Researcher: The site is a mostly helical surface where oily side chains lie right beside charged ones, so a binder has to cover the former without stranding the latter away from water. It belongs to a DUF7344 domain-containing protein from Halomicroarcula, and the starting design is a 65-residue minibinder.

Target sequence: MPGTSTTQLALTAFDLFQDEQRIRVLELLLEAESPFYCRELILQFQEQASEPAPSEADLLADFHHVHLPIFDEAGVIDYEREQLCVTQINEEKLDALLEATRIVVNSLTEE

Starting design: PEYDEARYAFARLVIALKKFKENPNDPELKKELEEAFEFFESSPGVSDFLYDLARKAVDRLLRKA

Computed backbone of the complex, before any changes:
């Protein structure tokens, strides 16, 4: 039996994607190379915003306390809280979530 | 309750999309996809954002098949 079924991936994706910011973070993770600091993601997130983004301090609070821990709990990344650093991206889990997500989200990310 | 129902409706939809993508000429899989989407569409616990994404994805795959 595989360790991750399509059903389990879909349920995980549903939970993760109730927040639009998390989808945008997932898109940033697609282009990221570990290791990297939380601040690097925040700067990229602010750069993509078309309206004034929340302050760096507010985003740090959300990313550090909510978004990155959620991705860590889901097994997508290894987040080192004391260093504010993503040390690994789980490529297998990320690829599986991307497949489920791309079936649903692909129309929004096409150029 | 509504969240859980929507959650499993989404899982059913993703499974149907994956099967259809692998065998797009199979009329049984096309019917299953259409039924799964109708069930998902009727689920009230889904964010508007995710619903719109799912609708667009289904439309693209059915149109291209």
């Amino acid at each position: 039996m595989p360790g991750t079924s399509t059903t389990q991936l879909a349920l995980t994706a549903f939970d993760l994607f109730q927040d639009e910011q998390r989808i945008r973070v997932l898109e940033l993770l697609l282009e990221a190379e570990s290791p990297f600091y939380c601040r690097e993601l925040i700067l990229q997130f602010q750069e993509q915003a078309s309206e004034p983004a929340p302050s760096e301090a507010d985003l740090l609070a959300d990313f550090h306390h909510v978004h990155l821990p959620i991705f860590d709990e889901a097994g997508v990344i290894d987040y080192e809280r004391e260093q504010l650093c993503v040390t690994q991206i789980n490529e297998e889990k990320l690829d599986a979530l991307l497949e489920a997500t791309r079936i649903v989200v692909n129309s929004l990310t096409e150029e | 309750p509504e969240y859980d129902e929507a959650r499993y409706a989404f899982a059913r939809l993703v499974i149907a999309l994956k099967k259809f993508k692998e065998n797009p000429n199979d009329p049984e899989l096309k019917k299953e996809l259409e039924e799964a989407f109708e069930f998902f569409e009727s689920s009230p616990g889904v964010s508007d954002f995710l619903y719109d994404l799912a609708r667009k994805a289904v439309d693209r795959l059915l149109r291209k098949a």

Modeller: Every structure and binding outcome here is computed, and none is measured. In the starting model, the binder's first helix lies against the target's Ala10, Leu11, Phe14 and Asp15, while its third helix meets Glu20, Ile23 and the stretch from Val104 to Leu108.

Researcher: Each trial builds on the running best, initially the starting design. Is binding to the target diminished in the R7K variant?

Modeller: No, predicted binding is undiminished, and the running best stays. Binder Arg7, in the first helix, rests on the target's Leu11 and Phe14 and forms a salt bridge with Asp15. Lysine keeps the positive charge and a long carbon stem, which may be enough, although its placement is uncertain.

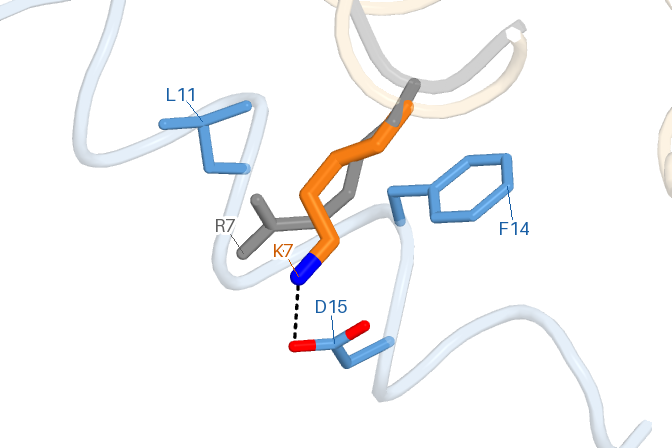
R7K beside target Leu11, Phe14 and Asp15, with the old side chain gray, the new one orange and target residues blue. Only one of the repeated predictions is pictured each time, with dashes for its possible hydrogen bonds; the text counts only contacts that most of the models share.

Researcher: What would you expect R7L/L17H/F49R to do to the strength of binding?

Modeller: Probably weaken it. Leucine cannot pair with the target's Asp15, histidine makes a marginal contact with its Ile103 more polar, and arginine replaces a third-helix ring lying on its Glu20 and Ile23. No reliable pose emerges, and the blame cannot be divided.

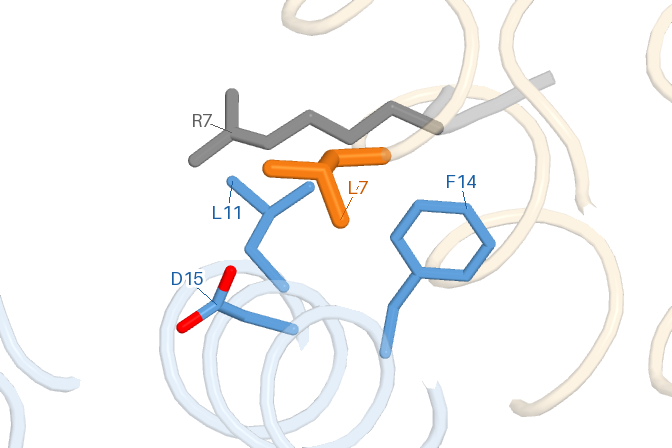
R7L with target Leu11, Phe14 and Asp15.

Researcher: Does R7E/F49L/K56F make this a better or a worse binder?

Modeller: A worse binder, by prediction. Glutamate puts a negative charge where Arg7 pairs with the target's Asp15, so repulsion is plausible. But the binder also loses the Phe49 ring and trades Lys56, which lies on target Leu108, for a bulky aromatic. The arrangement is unresolved, and any of these could contribute.

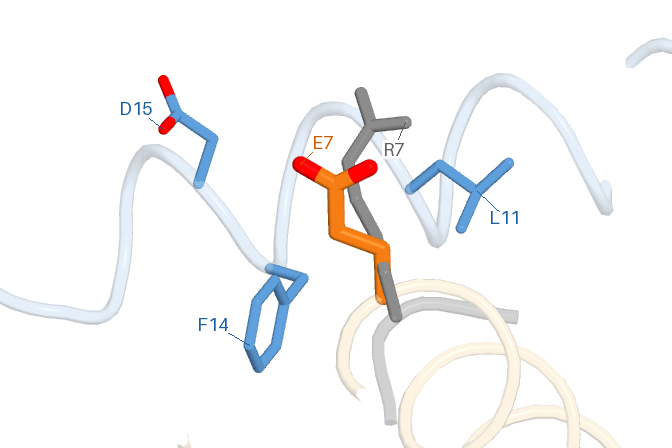
R7E with target Leu11, Phe14 and Asp15.

Researcher: True or false: R7Q strengthens binding to the target.

Modeller: False; predicted binding gets weaker. Glutamine can form hydrogen bonds but has no charge to offer the target's Asp15. Its position is uncertain, yet the contrast with lysine suggests that polarity alone falls short here.

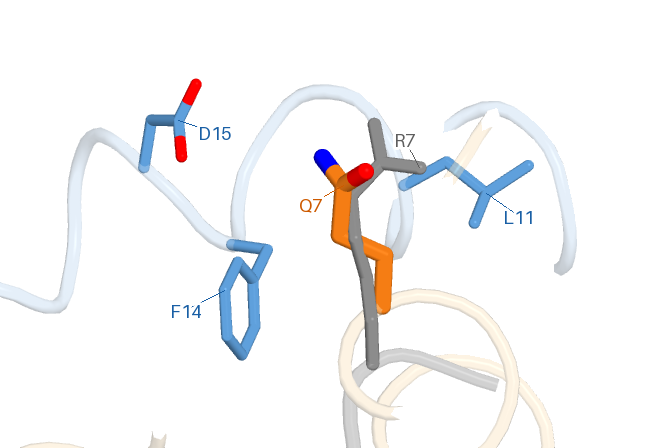
R7Q with target Leu11, Phe14 and Asp15.

Researcher: Gain, loss or no change from A6G/K19E/K56R?

Modeller: No change is predicted, so none is kept. Glycine gives up most of Ala6's contact with target Phe14, position 19 stays clear of the target, and Arg56 rests on target Leu108 as lysine does. Binder Phe10 and Ser47 pick up contacts with the target's Phe17 and Gln18, while Arg7 loses some packing against Asp15. Small effects may cancel.

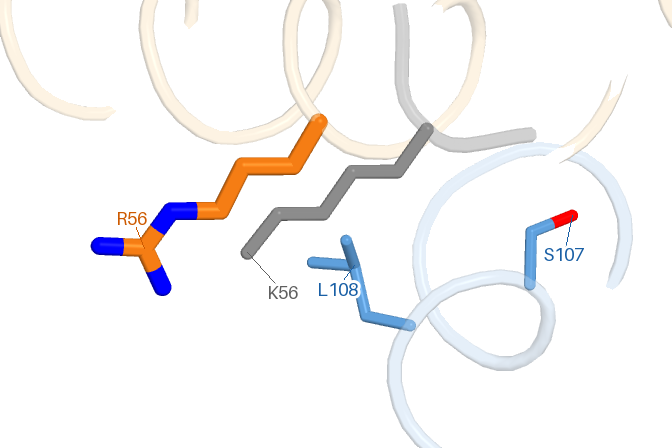
K56R with target Ser107 and Leu108.

Researcher: Would L53I leave the binder binding any differently from the running best?

Modeller: No, essentially no differently in the prediction. Leu53, in the third helix, lies against the target's Val104, Val105 and Leu108. Isoleucine is similarly oily but branches nearer the backbone. That shape seems tolerated, though the model cannot settle its contacts.

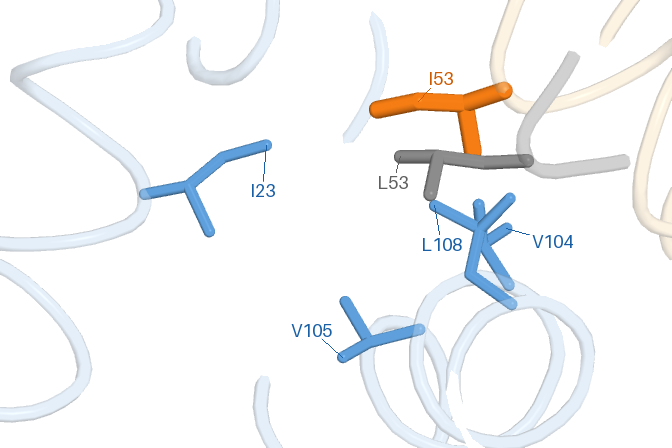
L53I with target Ile23, Val104, Val105 and Leu108.

Researcher: Is binding diminished in the Y8L/L53M/R60N variant?

Modeller: No, it is predicted to hold level, and the running best stands. Leu8 only grazes target Leu11, which the tyrosine packs against. Flexible Met53 keeps the target's Val104 and Leu108 and exchanges Val105 for Ile23, while Asn60 hydrogen-bonds to the backbone of target Ser107. Meanwhile binder Phe10 slips off the target's Ala10 and Val104, so contacts are reshuffled without net benefit.

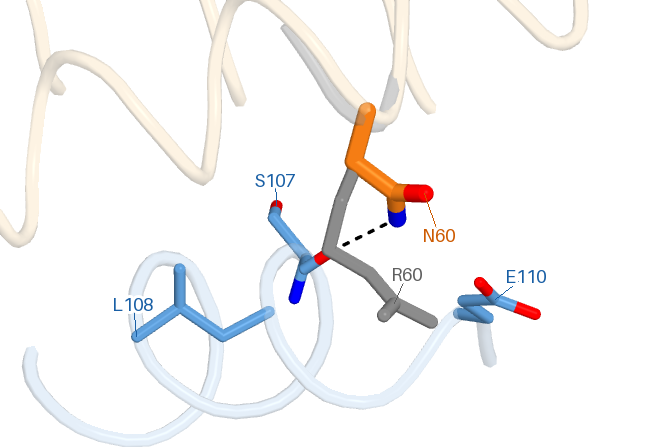
R60N with target Ser107, Leu108 and Glu110, the old binder laid onto the new pose.

Researcher: What do you expect Y3H/F49E/L50R to do to binding?

Modeller: Probably weaken it. Binder Tyr3 packs against target Phe14 and hydrogen-bonds to Asp15, and histidine has less reach. Phe49 and Leu50 cover the target's Ile23 and Phe14, where charges would be costly to bury, and Glu49 could also repel target Glu20. These are inferences about a joint change with no dependable pose.

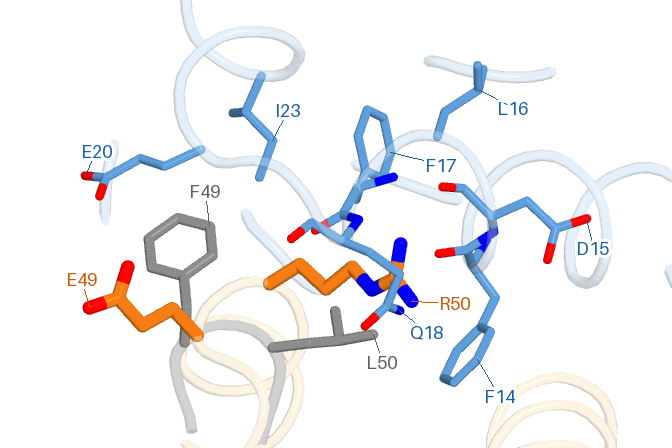
L50R and F49E near target Phe14, Gln18, Glu20 and Ile23, the variant laid onto the earlier design's pose.

Researcher: Is the binder better or worse with R7K/K18M/A54M?

Modeller: Neither; it stays comparable in the prediction and is not kept. Position 7 again remains positive. Methionines replace Lys18, which lies on target Ile103, and Ala54, which just brushes target Val104. The added oily surface brings no evident reward, and where it sits is unclear.

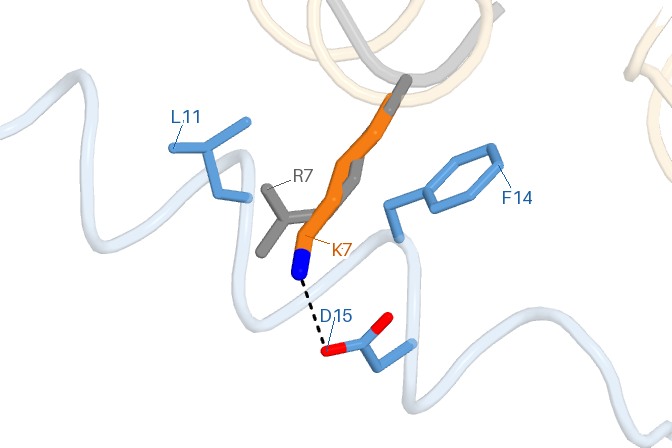
R7K with target Leu11, Phe14 and Asp15.

Researcher: True or false: A57D strengthens binding.

Modeller: False; predicted binding is essentially unchanged. Ala57 in the third helix touches the target's Val104, an unpromising neighbour for a carboxylate. The starting contacts do not explain this tolerance, and the variant's geometry is too uncertain to help.

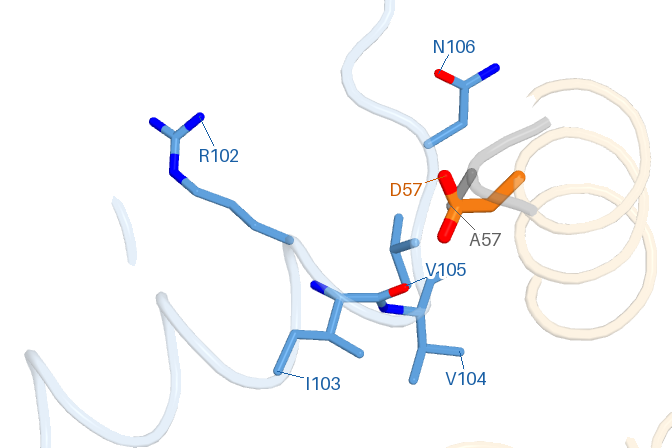
A57D with target Ile103, Val104 and Val105.

Researcher: Gain, loss or no change from R7I?

Modeller: A predicted loss. Isoleucine might suit the target's Leu11 and Phe14, but it cannot form a salt bridge with Asp15. With no trustworthy pose, I can only infer that oily contact fails to replace the charge.

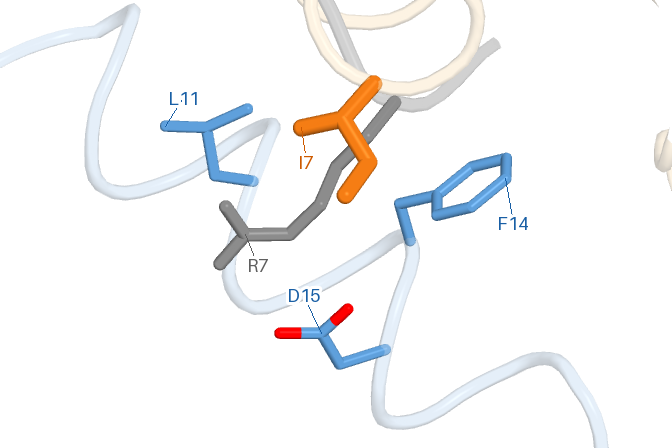
R7I with target Leu11, Phe14 and Asp15, the variant laid onto the earlier design's pose.

Researcher: Would A11L bind any differently from the running best?

Modeller: Yes, more weakly, according to the prediction. The binder's Ala11, in the first helix, sits directly on the target's Leu11. A larger side chain may hold the helices apart, though the model gives no firm placement to confirm crowding.

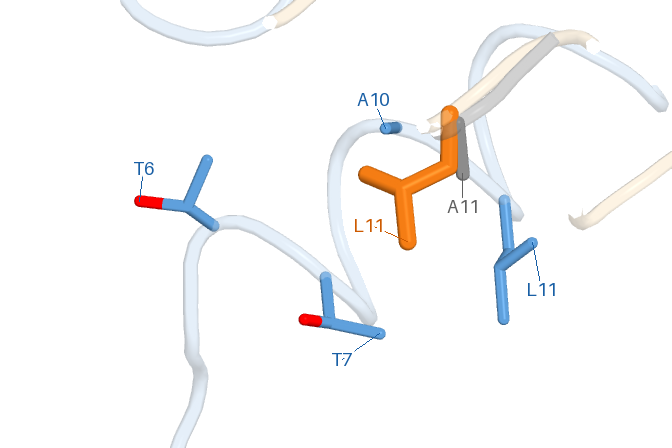
A11L with target Thr7, Ala10 and Leu11.

Researcher: Is binding diminished in the L53R variant?

Modeller: No, predicted binding is enhanced, and this becomes the running best. Arg53 keeps contact with the target's Leu108 but leaves Val104 and Val105. Binder Lys21 now reaches target Ile103, and Arg60 comes off target Ser107. Arginine's stem can lie on a leucine while its charged tip stays in water, which may suit this edge of the site, but the contacts do not fully explain the gain.

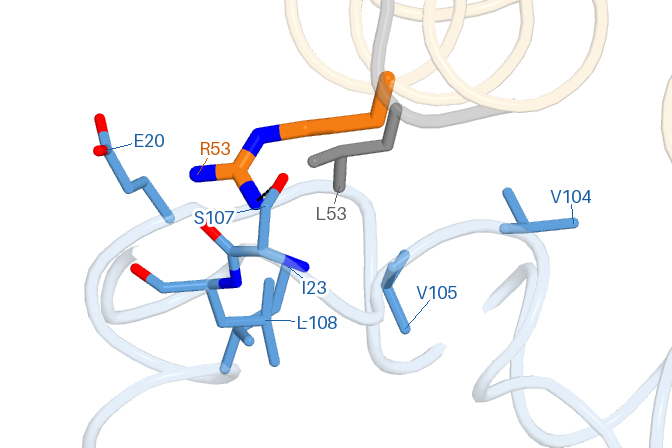
L53R with target Val104, Val105 and Leu108.

Researcher: What would you expect from R7W?

Modeller: Probably much weaker binding. Tryptophan removes the charge facing the target's Asp15 and brings a broad, rigid ring to the space by Leu11 and Phe14. No convincing pose is found, but bulk on top of the lost salt bridge could explain the size of the drop.

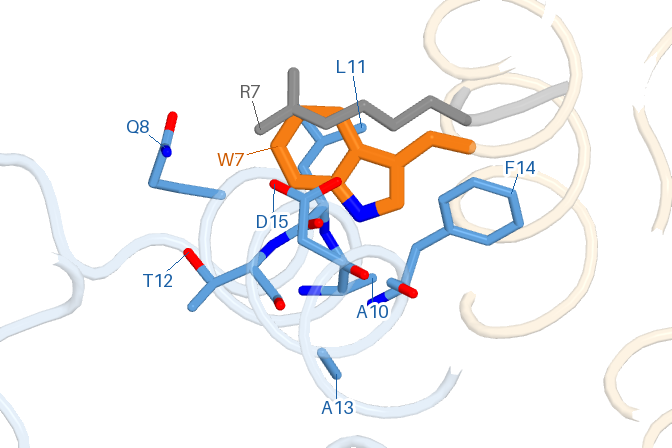
R7W with target Leu11, Phe14 and Asp15, the variant laid onto the earlier design's pose.

Researcher: Does Y8Q/K18R/K21E make a better or a worse binder?

Modeller: A better binder in the prediction, and all three substitutions are carried forward. In the running best, Lys18 only skims the target's Thr6 and Ile103. Arg18 packs against Thr6 and Ala100 and hydrogen-bonds to the backbone of Glu99 and Ala100, despite the like charge of target Arg102 nearby. Glu21 keeps the contact with target Ile103 and forms a salt bridge with Arg102, perhaps easing that repulsion. Gln8 largely lets go of target Leu11. This trial cannot apportion the credit.

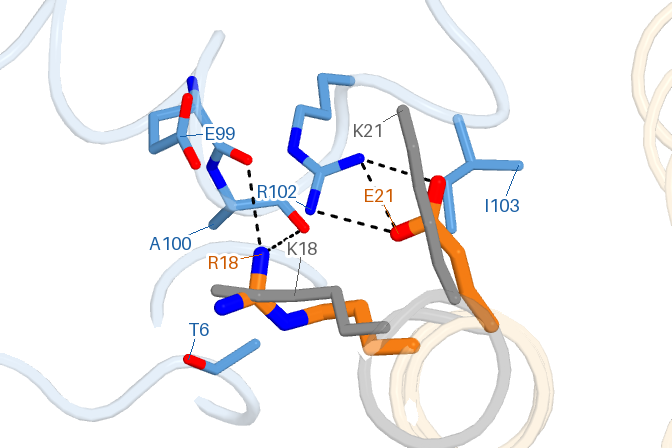
K18R and K21E with target Thr6, Glu99, Ala100, Arg102 and Ile103.

Researcher: True or false: R18I strengthens binding.

Modeller: False; predicted binding gets weaker. Isoleucine has no side-chain donors for the backbone of the target's Glu99 and Ala100, and it makes only glancing contact with Thr6, Ala100 and Ile103. Binder Phe10 and Leu50 also lose target Phe17. Arginine's reach and hydrogen bonds appear to outweigh its awkward neighbouring charge.

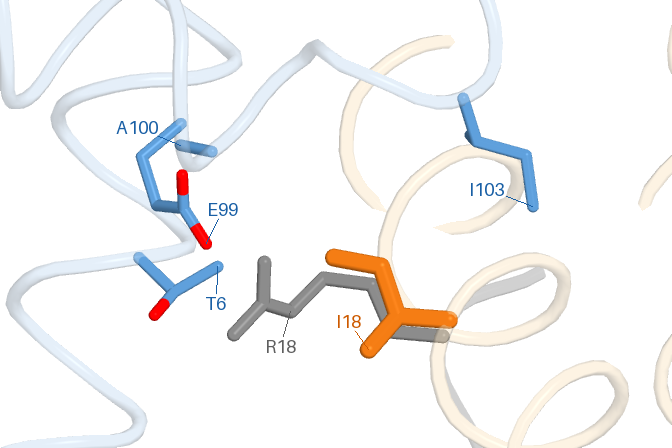
R18I with target Thr6, Glu99, Ala100 and Ile103.

Researcher: Gain, loss or no change from R18Q?

Modeller: A loss is predicted. Glutamine retains a hydrogen bond to the backbone of target Ala100, but loses the one to Glu99 and the packing against Thr6. Binder Ser47 also drops hydrogen bonds with the target's own Gln18. A shorter, neutral donor seems to do only part of arginine's job.

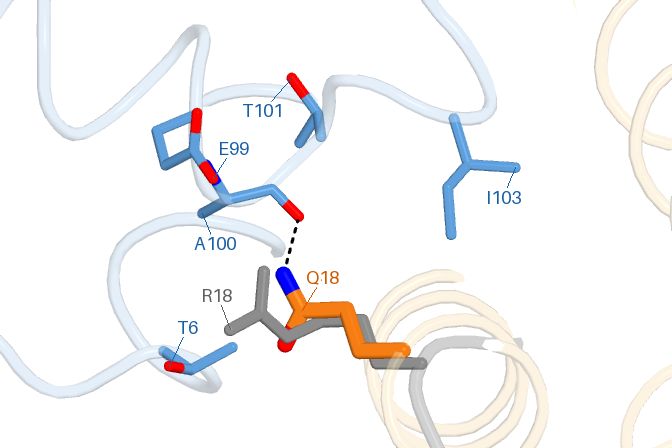
R18Q with target Thr6, Glu99 and Ala100.

Researcher: Would K56R on its own bind any differently from the running best?

Modeller: Yes, far more strongly by prediction, making it the new running best. Lys56 hardly meets the target's Ser107, and Arg56 only brushes Ser107 and Glu111, so its direct contacts do not account for the gain. The differences lie elsewhere: binder Gly45 hydrogen-bonds through its backbone to target Gln18, Leu50 packs against that same residue, and Arg53 hydrogen-bonds to the backbone of target Leu108. The third helix and the loop before it may seat better. This substitution also appears in the neutral A6G/K19E/K56R trial, so its value may depend on the surrounding sequence.

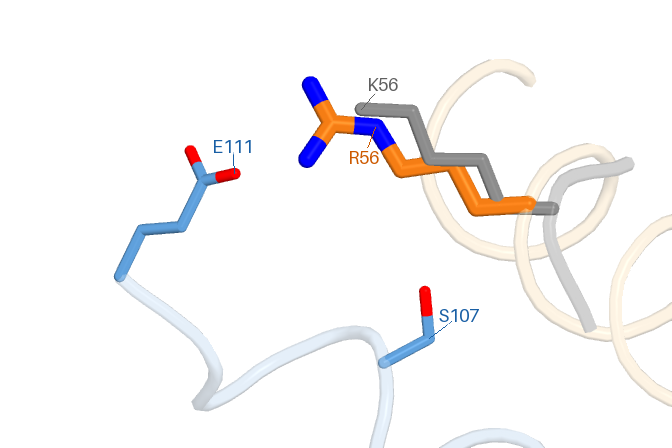
K56R with target Ser107 and Glu111.

Researcher: Is binding diminished in the R7Q/F10Y/F39I variant?

Modeller: Yes, predicted binding is greatly diminished. Gln7 still lies on the target's Leu11 and Phe14 and hydrogen-bonds to the Leu11 backbone, but the salt bridge to Asp15 is gone, as is binder Tyr3's hold on Asp15. Tyr10 brings a hydroxyl into an oily patch and loses the target's Ala10 and Phe17. Position 39, in the second helix, has no steady contact with the target either way. R7Q alone is unfavorable in the starting design, but the shares here are unknown.

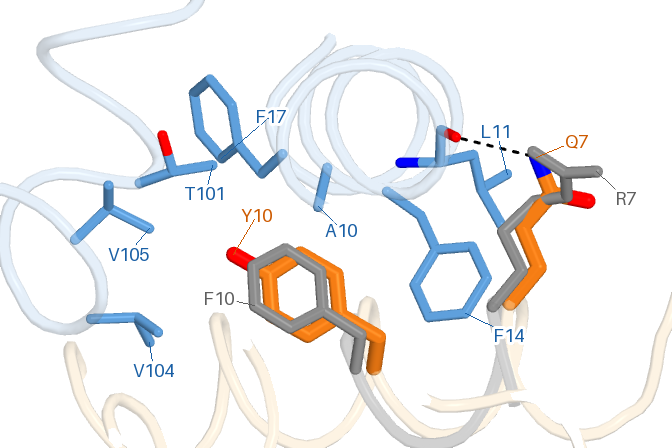
F10Y and R7Q with target Ala10, Leu11, Phe14, Phe17 and Val104.

Researcher: Which design comes out best overall?

Modeller: The one carrying Y8Q/K18R/K21E/L53R/K56R. It is predicted to bind far better than the starting design, and its interface is modelled with confidence.

Final design: PEYDEARQAFARLVIALRKFEENPNDPELKKELEEAFEFFESSPGVSDFLYDRARRAVDRLLRKA

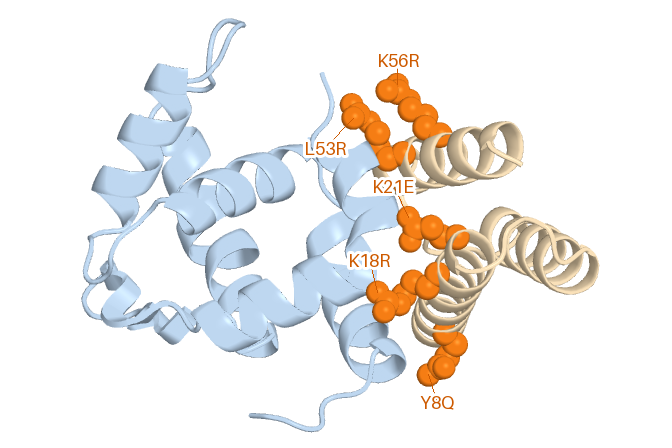
The whole final complex, with the target pale blue, the binder pale orange and the side chains that differ from the start as orange spheres.

Researcher: So what does this target want from a binder?

Modeller: The predictions favor an oily centre with long, charged side chains around it. Binder Tyr3, Phe10, Phe49 and Leu50 cover the target's Phe14, Phe17, Ile23 and Val104. Variants that change them fare worse, though always alongside other substitutions. Position 7 favors arginine or lysine opposite target Asp15, and position 11 does better with alanine than with leucine.

At the rim, the models favor Arg18 reaching the backbone of target Glu99 and Ala100, accompanied by Glu21 pairing with target Arg102. They also favor Arg53 along the target's Ser107 and Leu108 and, in that setting, Arg56 beside it. They argue against losing the positive charge at position 7, adding bulk at 11, shortening Arg18 to isoleucine or glutamine and, less certainly, putting charges at 49 and 50.